# Shaping a minibinder against a Bifidobacterium tail terminator

Our target, a tail terminator from Bifidobacterium: MEPVRWPQHLRLVNQWIKDRTGYSPYTVLPEITELRARLPAVRTSLSPSGTLGVVERSASVDIDLLAGSWKDMNPLIQTMDSCMAALAGNGNQYGYVDDVSGTAFSDVPFGDPAILRCTATFSLVMRPVNS

Our starting minibinder, 82 residues long: MDEWEKLMKKQYGKKRFKRFMKFTRLIVKAVYEAFKEKNPNLSKKELKKEFKKELKKWFKREGDYFTDLGIDYLVDDFYKNQ

This is the structural model for those sequences.
Amino acid sequence: MEPVRWPQHLRLVNQWIKDRTGYSPYTVLPEITELRARLPAVRTSLSPSGTLGVVERSASVDIDLLAGSWKDMNPLIQTMDSCMAALAGNGNQYGYVDDVSGTAFSDVPFGDPAILRCTATFSLVMRPVNS
Amino acid sequence: MDEWEKLMKKQYGKKRFKRFMKFTRLIVKAVYEAFKEKNPNLSKKELKKEFKKELKKWFKREGDYFTDLGIDYLVDDFYKNQ
């Protein structure tokens, strides 16, 4: 029996966001001077792994949105909500996603008060891919 | 009032800032304890200096930048409560 491989969900999500919105998410944020110059920005990171199943796998991605004002943040929230909702039933070279659910983006204080941060967690239901 | 504290309270209000600091203090303490364990031979003065650098790096890795004033505030707050 061939070994089962699971998609790399962070790479999947980063590519999806790039292709659909034009934002290239950061996994590690740049230095603060560059970050400020590149706002608005998107950061993605892994959440703890979901449950493993023979047929399906649940995995989580945290998405941080960074902007200098609510004028820039509000459209970014709407864009990202639409982008992630559309991932359900779609995929790319890194895998296929059966379903997406997420928390609402909520305002979370950032250690630089000139930068707004909103964060949400998205759970992906995925199928194994051939190795 | 500390300038970083003033700016944070202006942005988020006193209640949200207090909640933010309650959470952040737990992180600062955990980072300190792990850092001290890894660096048992540093003097008290060296440990504070190197902890400040480590704390800034730690927040950057977690996607939580603090300004230099913010890091100074967090470290000063931590040492006042030792």
């Amino acid at each position: 029996m061939e070994p089962v491989r699971w998609p790399q969900h962070l790479r999947l999500v980063n590519q999806w966001i790039k292709d659909r919105t034009g934002y290239s998410p950061y996994t590690v944020l740049p230095e603060i001077t560059e970050l400020r110059a590149r706002l608005p920005a998107v950061r993605t990171s892994l959440s703890p792994s979901g449950t493993l199943g023979v047929v399906e796998r649940s995995a989580s991605v945290d998405i941080d949105l960074l902007a200098g004002s609510w004028k820039d943040m509000n459209p970014l929230i709407q864009t990202m909500d639409s982008c992630m909702a559309a991932l359900a039933g779609n995929g790319n070279q890194y895998g296929y996603v059966d379903d997406v659910s997420g928390t609402a983006f909520s305002d979370v204080p950032f250690g630089d008060p000139a930068i707004l941060r909103c964060t949400a967690t998205f759970s992906l239901v995925m199928r194994p891919v051939n190795s | 009032m500390d300038e970083w504290e003033k700016l944070m309270k202006k942005q988020y209000g006193k209640k949200r800032f207090k909640r933010f600091m309650k959470f952040t203090r737990l992180i600062v303490k955990a980072v300190y304890e792990a850092f001290k364990e890894k660096n048992p031979n540093l003097s008290k003065k060296e440990l504070k200096k190197e902890f400040k650098k480590e704390l800034k790096k730690w927040f950057k890795r977690e996607g939580d930048y603090f300004t230099d004033l913010g890091i100074d505030y967090l470290v000063d707050d931590f040492y006042k409560n030792q």

The site centers on a target loop running from D107 to P113. Nearby lie another target loop, T27 to E31, and the strand residues R43, L116 and R117. The binder approaches with three helices and a loop of its own, G63 to T67.

Every structure and outcome here reflects a computer model's view of the interface, not a laboratory measurement. Each trial modifies the best design so far, which we call the template.

## The first helix and the binder loop

Trial 1 combines Q11→R and D64→Q, and is predicted to outperform the starting design by a wide margin. Binder Q11 only grazes the target, whereas arginine forms a salt bridge with target D107 and rests against L116. Binder position 64 trades its salt bridge with target R117 for hydrogen bonds to the backbone of P109 and G111, plus contact with F110. Binder Y65 loses its hold on target L29 and P30. We cannot divide the credit, and both substitutions enter the template.

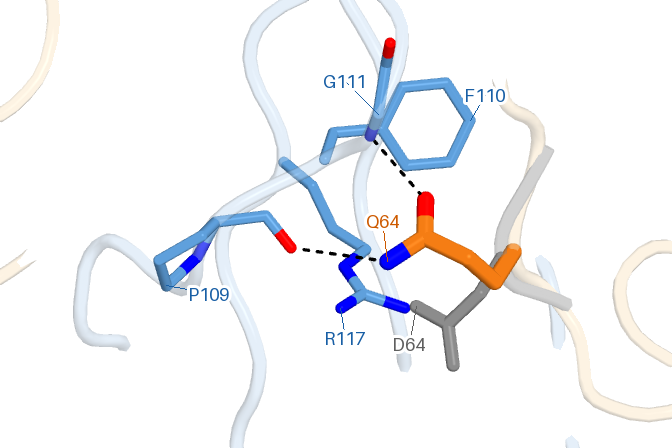
D64→Q beside target P109, F110, G111 and R117, with the old side chain gray, the new one orange and target residues blue. In every panel, a dashed line is a polar contact in that particular model; the text follows the consensus of the predictions, so the two can differ.

Trial 2 is Q64→S, with an affinity estimated to be far below the template's. Serine gives up the hydrogen bonds to target P109 and G111 and merely brushes F110 and R117. It is probably too short to reach the backbone that glutamine's amide engages.

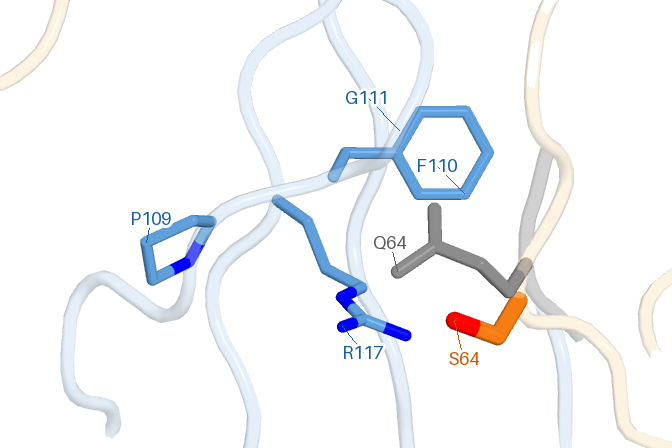
Q64→S beside target P109, F110, G111 and R117.

Trial 3, G63→A, likely binds more loosely, according to the model. Alanine keeps the backbone hydrogen bond to target R117 and adds contact with L29 and R43, while binder Y65 regains hydrogen bonds to target L29 and P30. These gains do not explain the decline. Perhaps the binder loop needs a backbone shape that glycine adopts more easily.

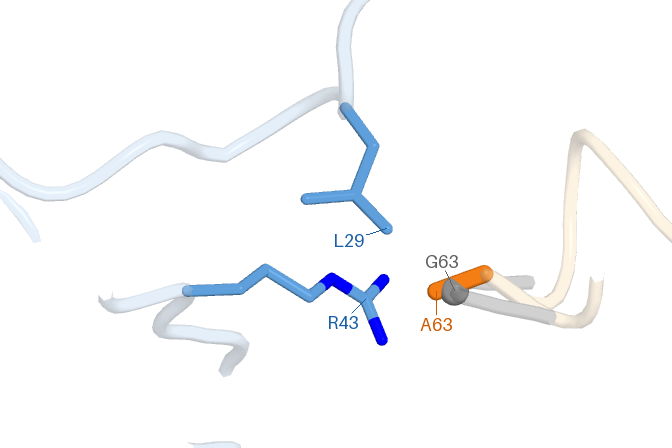
G63→A beside target L29 and R43.

## Around target D107 to P113

Trial 4 pairs Y12→W with F66→L, and seems to hurt predicted binding badly. In the template, binder Y12 lies against target P109 and hydrogen bonds to the F110 backbone, while binder F66 covers target G111. The variant has no reliable placement. Losing the tyrosine hydroxyl or the flat phenyl ring could each matter.

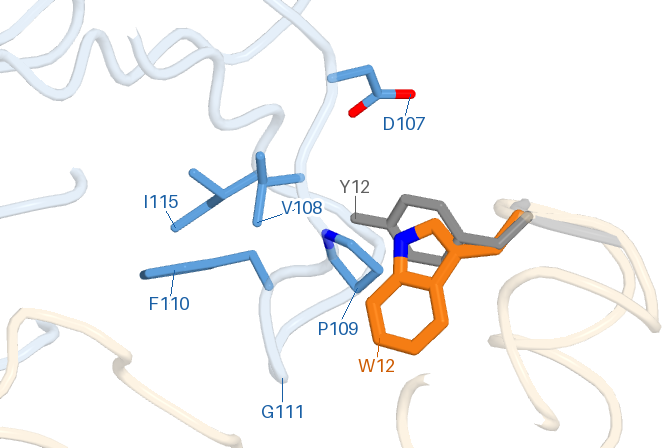
Y12→W, with the variant laid onto the earlier design's pose, beside target D107 to G111 and I115.

Trial 5 is R11→Y, which we expect to come out far behind the template. The model cannot settle on a pose. Tyrosine lacks the charge for a salt bridge with target D107, suggesting that bulk alone cannot replace the binder's arginine.

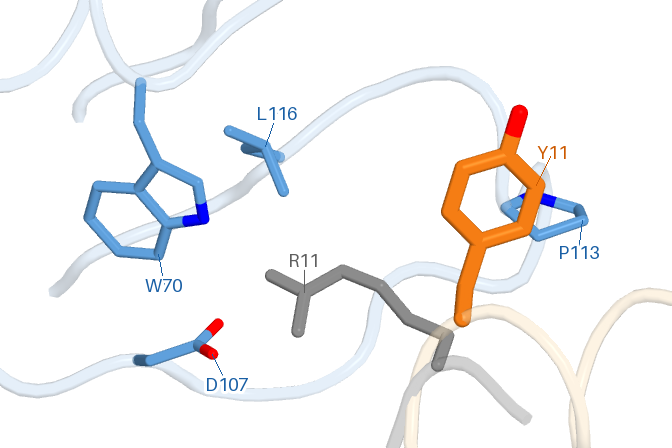
R11→Y beside target W70, D107, P113 and L116.

Trial 6, R11→K with T67→A, is predicted to underperform the template severely. Lysine keeps the charge but leaves target D107, hydrogen bonding instead to the backbone of P113 and I115. Alanine loses binder T67's backbone hydrogen bond to target G111 and its packing against D112. Either loss could be responsible, but notice that a conserved charge need not conserve a salt bridge.

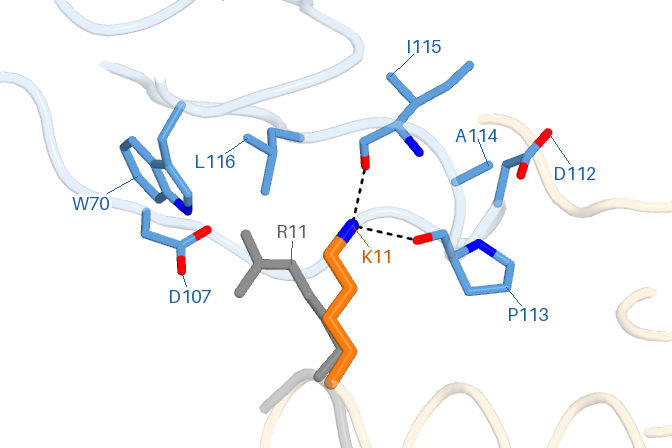
R11→K beside target W70, D107 and D112 to L116.

Trial 7 brings M8→Q and R16→M, and estimated affinity falls steeply. Binder Q8 still touches target P113 and adds a hydrogen bond to the F110 backbone, while binder Y12 loses its own bond to that backbone and gains contact with target D107. Binder M16 leans on target P109, giving up arginine's salt bridge and backbone hydrogen bond with D107. That lost pairing is a plausible cause, though it is not isolated.

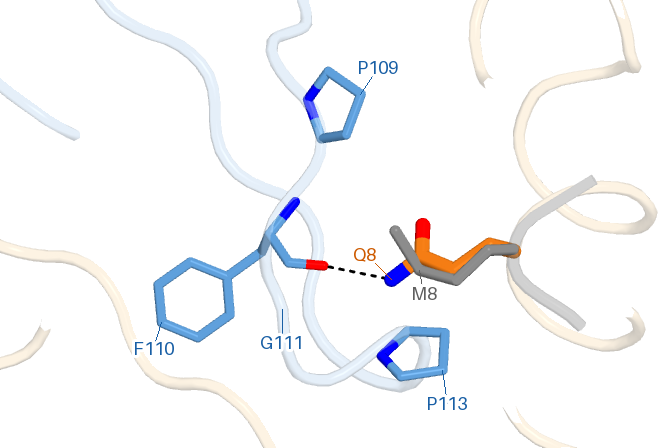
M8→Q beside target P109, F110, G111 and P113.

Trial 8, W4→Q with L7→I, is modelled as a much looser binder. No dependable pose emerges. In the template, binder W4 hydrogen bonds to the backbone of target G111, and binder L7 touches target P113. Glutamine may fail to position a donor as the rigid indole does, or isoleucine's branching may fit the helix poorly.

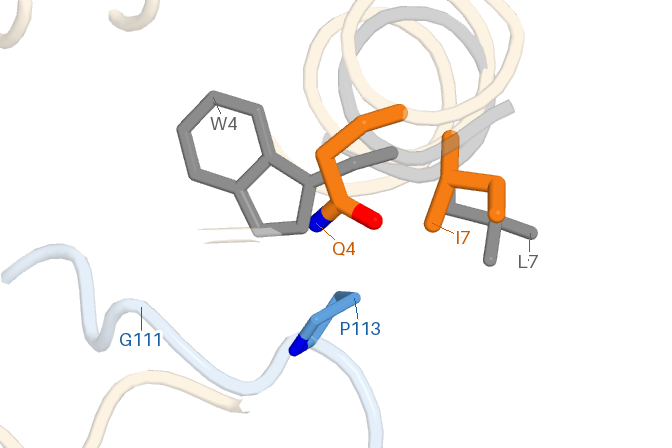
L7→I and W4→Q, with the variant laid onto the earlier design's pose, beside target G111 and P113.

Trial 9 joins R16→H and G63→E, and appears very damaging to predicted binding. The model again leaves the placement uncertain. Histidine is shorter than arginine and mostly neutral, a poorer partner for target D107. Glutamate replaces the binder glycine that bonds to target R117, where even alanine is unfavorable. Both may contribute.

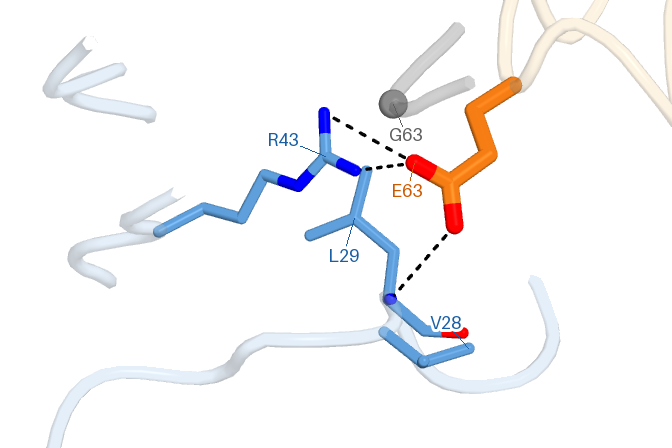
G63→E beside target V28, L29 and R43.

Trial 10, M8→F with F66→A, should trail the template by a long way, the model suggests. It yields no trustworthy complex. A rigid ring may crowd target P113 where the binder's flexible methionine fits, and alanine offers little surface to cover target G111.

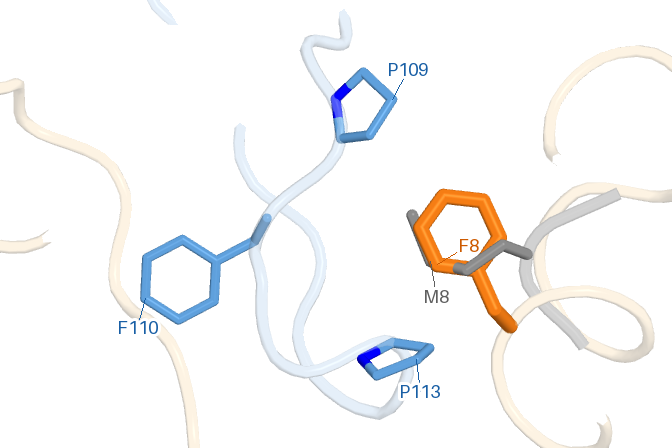
M8→F beside target P109, F110 and P113.

Trial 11 is L7→E, predicted to match the template. Glutamate rests against target P113 just as leucine does, presumably through the carbons of its side chain. This binder position seems tolerant of charge, but with no gain we keep leucine.

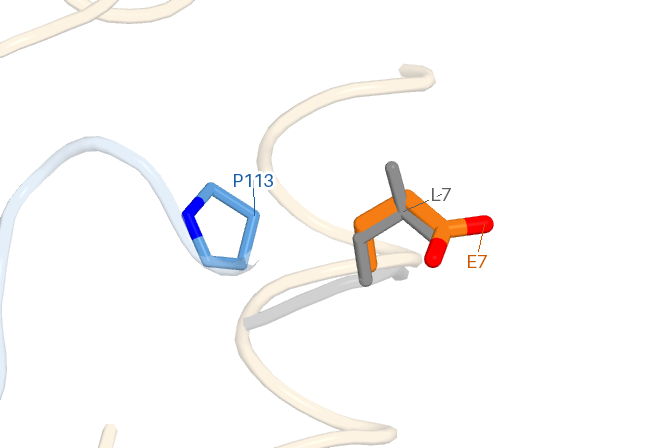
L7→E beside target P113.

Trial 12, F20→D, has a far lower estimated affinity. Binder F20 packs against target P109, the familiar pairing of an aromatic ring with proline. With aspartate, no convincing pose remains, probably because a small charged group cannot supply that nonpolar surface.

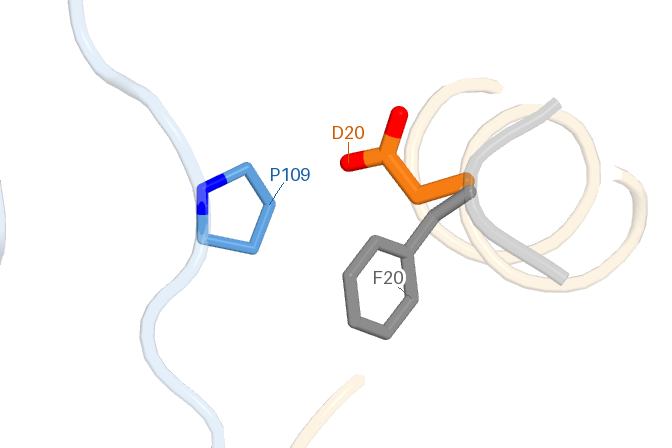
F20→D beside target P109.

## The third helix and target R43

Trial 13 is E62→T, modelled as binding less tightly than the template. Both residues only skim target R43, so the contacts offer no explanation. Threonine may suit the end of the binder's helix less well, or forfeit some longer-range attraction to the arginine.

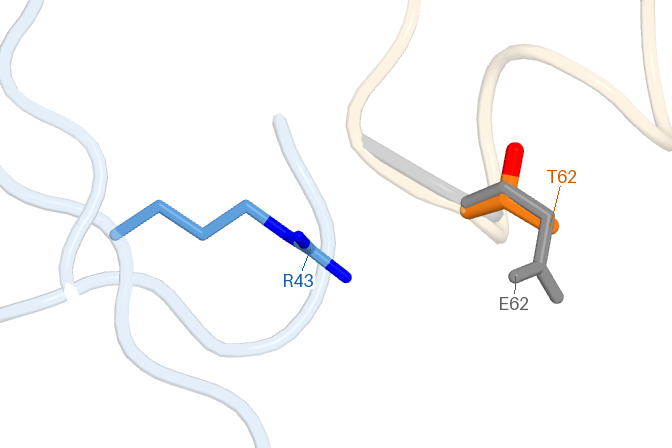
E62→T beside target R43.

## The helices and loop facing target P109 to P113

Trial 14 combines M8→Y and F66→T, and seems to weaken predicted binding sharply. The model finds no firm placement. As in trial 10, a ring replaces the binder's methionine against target P113 while the ring over target G111 disappears, so we still cannot separate these effects.

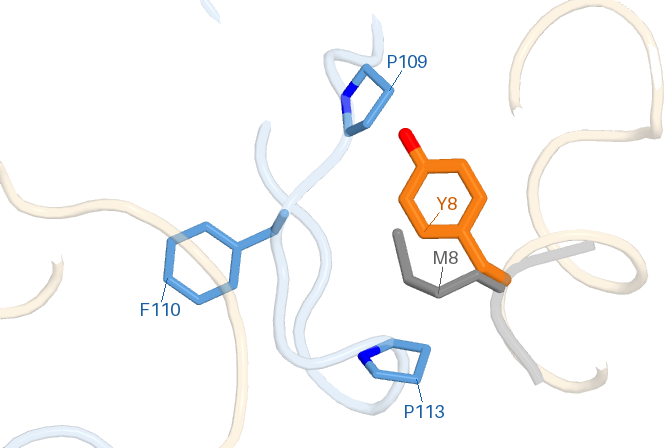
M8→Y, with the variant laid onto the earlier design's pose, beside target P109, F110 and P113.

Trial 15, R16→M with F66→Q, is expected to finish well behind the template. Methionine cannot form a salt bridge with target D107, and glutamine puts a polar group over target G111. This variant has no credible pose, whereas the R16→M variant of trial 7 retains one, hinting that binder F66 helps seat the loop.

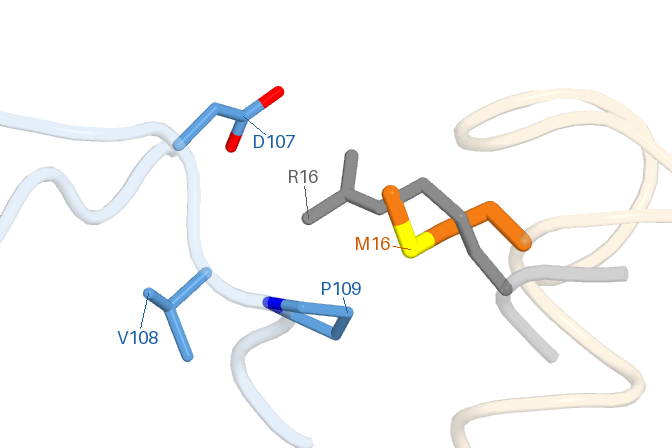
R16→M beside target D107, V108 and P109.

Trial 16 is Y65→A, predicted to outperform the template. Alanine sheds tyrosine's packing against target I32 and D112, but keeps contact with F110 and the backbone hydrogen bonds to G111 and D112. Meanwhile, binder K60 gains a backbone hydrogen bond to target L29, and binder R61 settles against target V28. Removing the ring may let the third helix sit closer. This variant becomes the template.

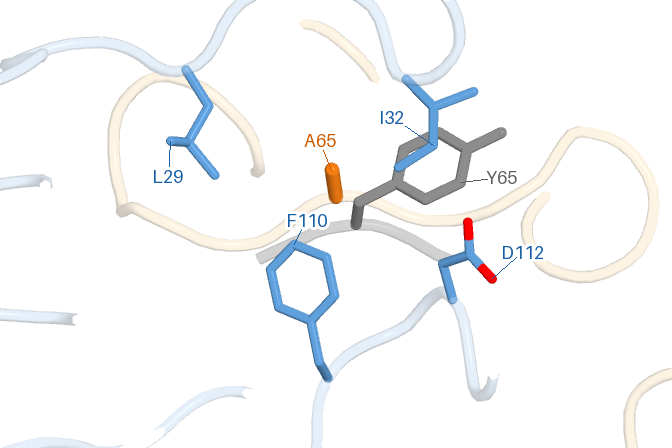
Y65→A beside target L29, I32, F110 and D112.

## The binder's N-terminus

Trial 17, D2→G with E3→K, has an estimated affinity close to the template's. Neither binder position touches the target consistently, before or after, which probably explains the indifference. We carry neither substitution forward.

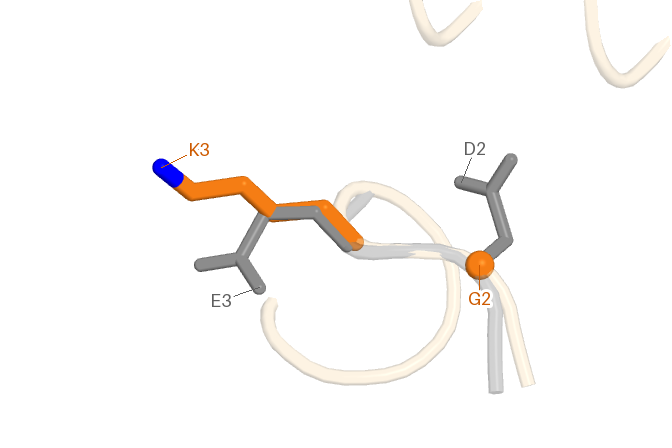
D2→G and E3→K, with no target residue close enough to be drawn.

## What this target asks of a binder

The best design overall comes from trial 16 and carries Q11→R, D64→Q and Y65→A. Its interface is modelled with confidence, and its predicted binding is far better than the starting design's.

Its sequence: MDEWEKLMKKRYGKKRFKRFMKFTRLIVKAVYEAFKEKNPNLSKKELKKEFKKELKKWFKREGQAFTDLGIDYLVDDFYKNQ

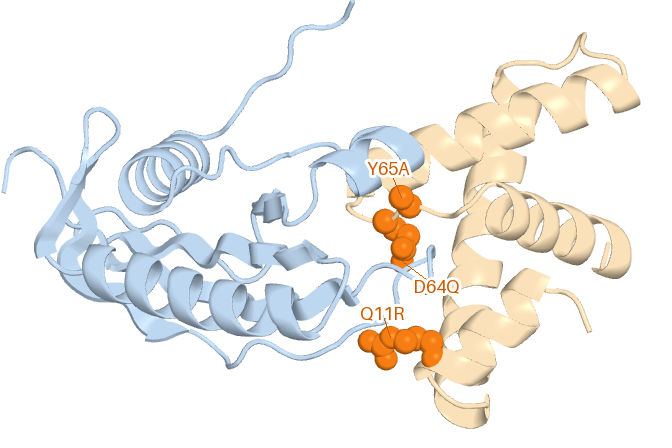
The whole final complex, with the target pale blue, the binder pale orange and side chains that differ from the start as orange spheres.

The predictions favor a binder that grips the target's D107 to P113 loop with both charge and backbone hydrogen bonds. Binder arginines at 11 and 16 pair with target D107. Binder W4, Y12 and Q64 bond to that loop's backbone through their side chains, while A65 and T67 use their own backbone. Nonpolar cover comes from binder F20 on target P109, M8 on P113 and F66 on G111. The evidence is most direct for binder R11, F20 and Q64, since the other anchors mostly change in pairs.

Around the binder loop, the predictions favor glutamate at 62, glycine at 63 and a small residue at 65, with binder K60 and R61 meeting target V28, L29 and E31. Binder positions 2, 3 and 7 show some freedom. They argue against removing either arginine that meets target D107, shortening binder Q64, replacing G63, or stripping the rings from the target's P109 and G111.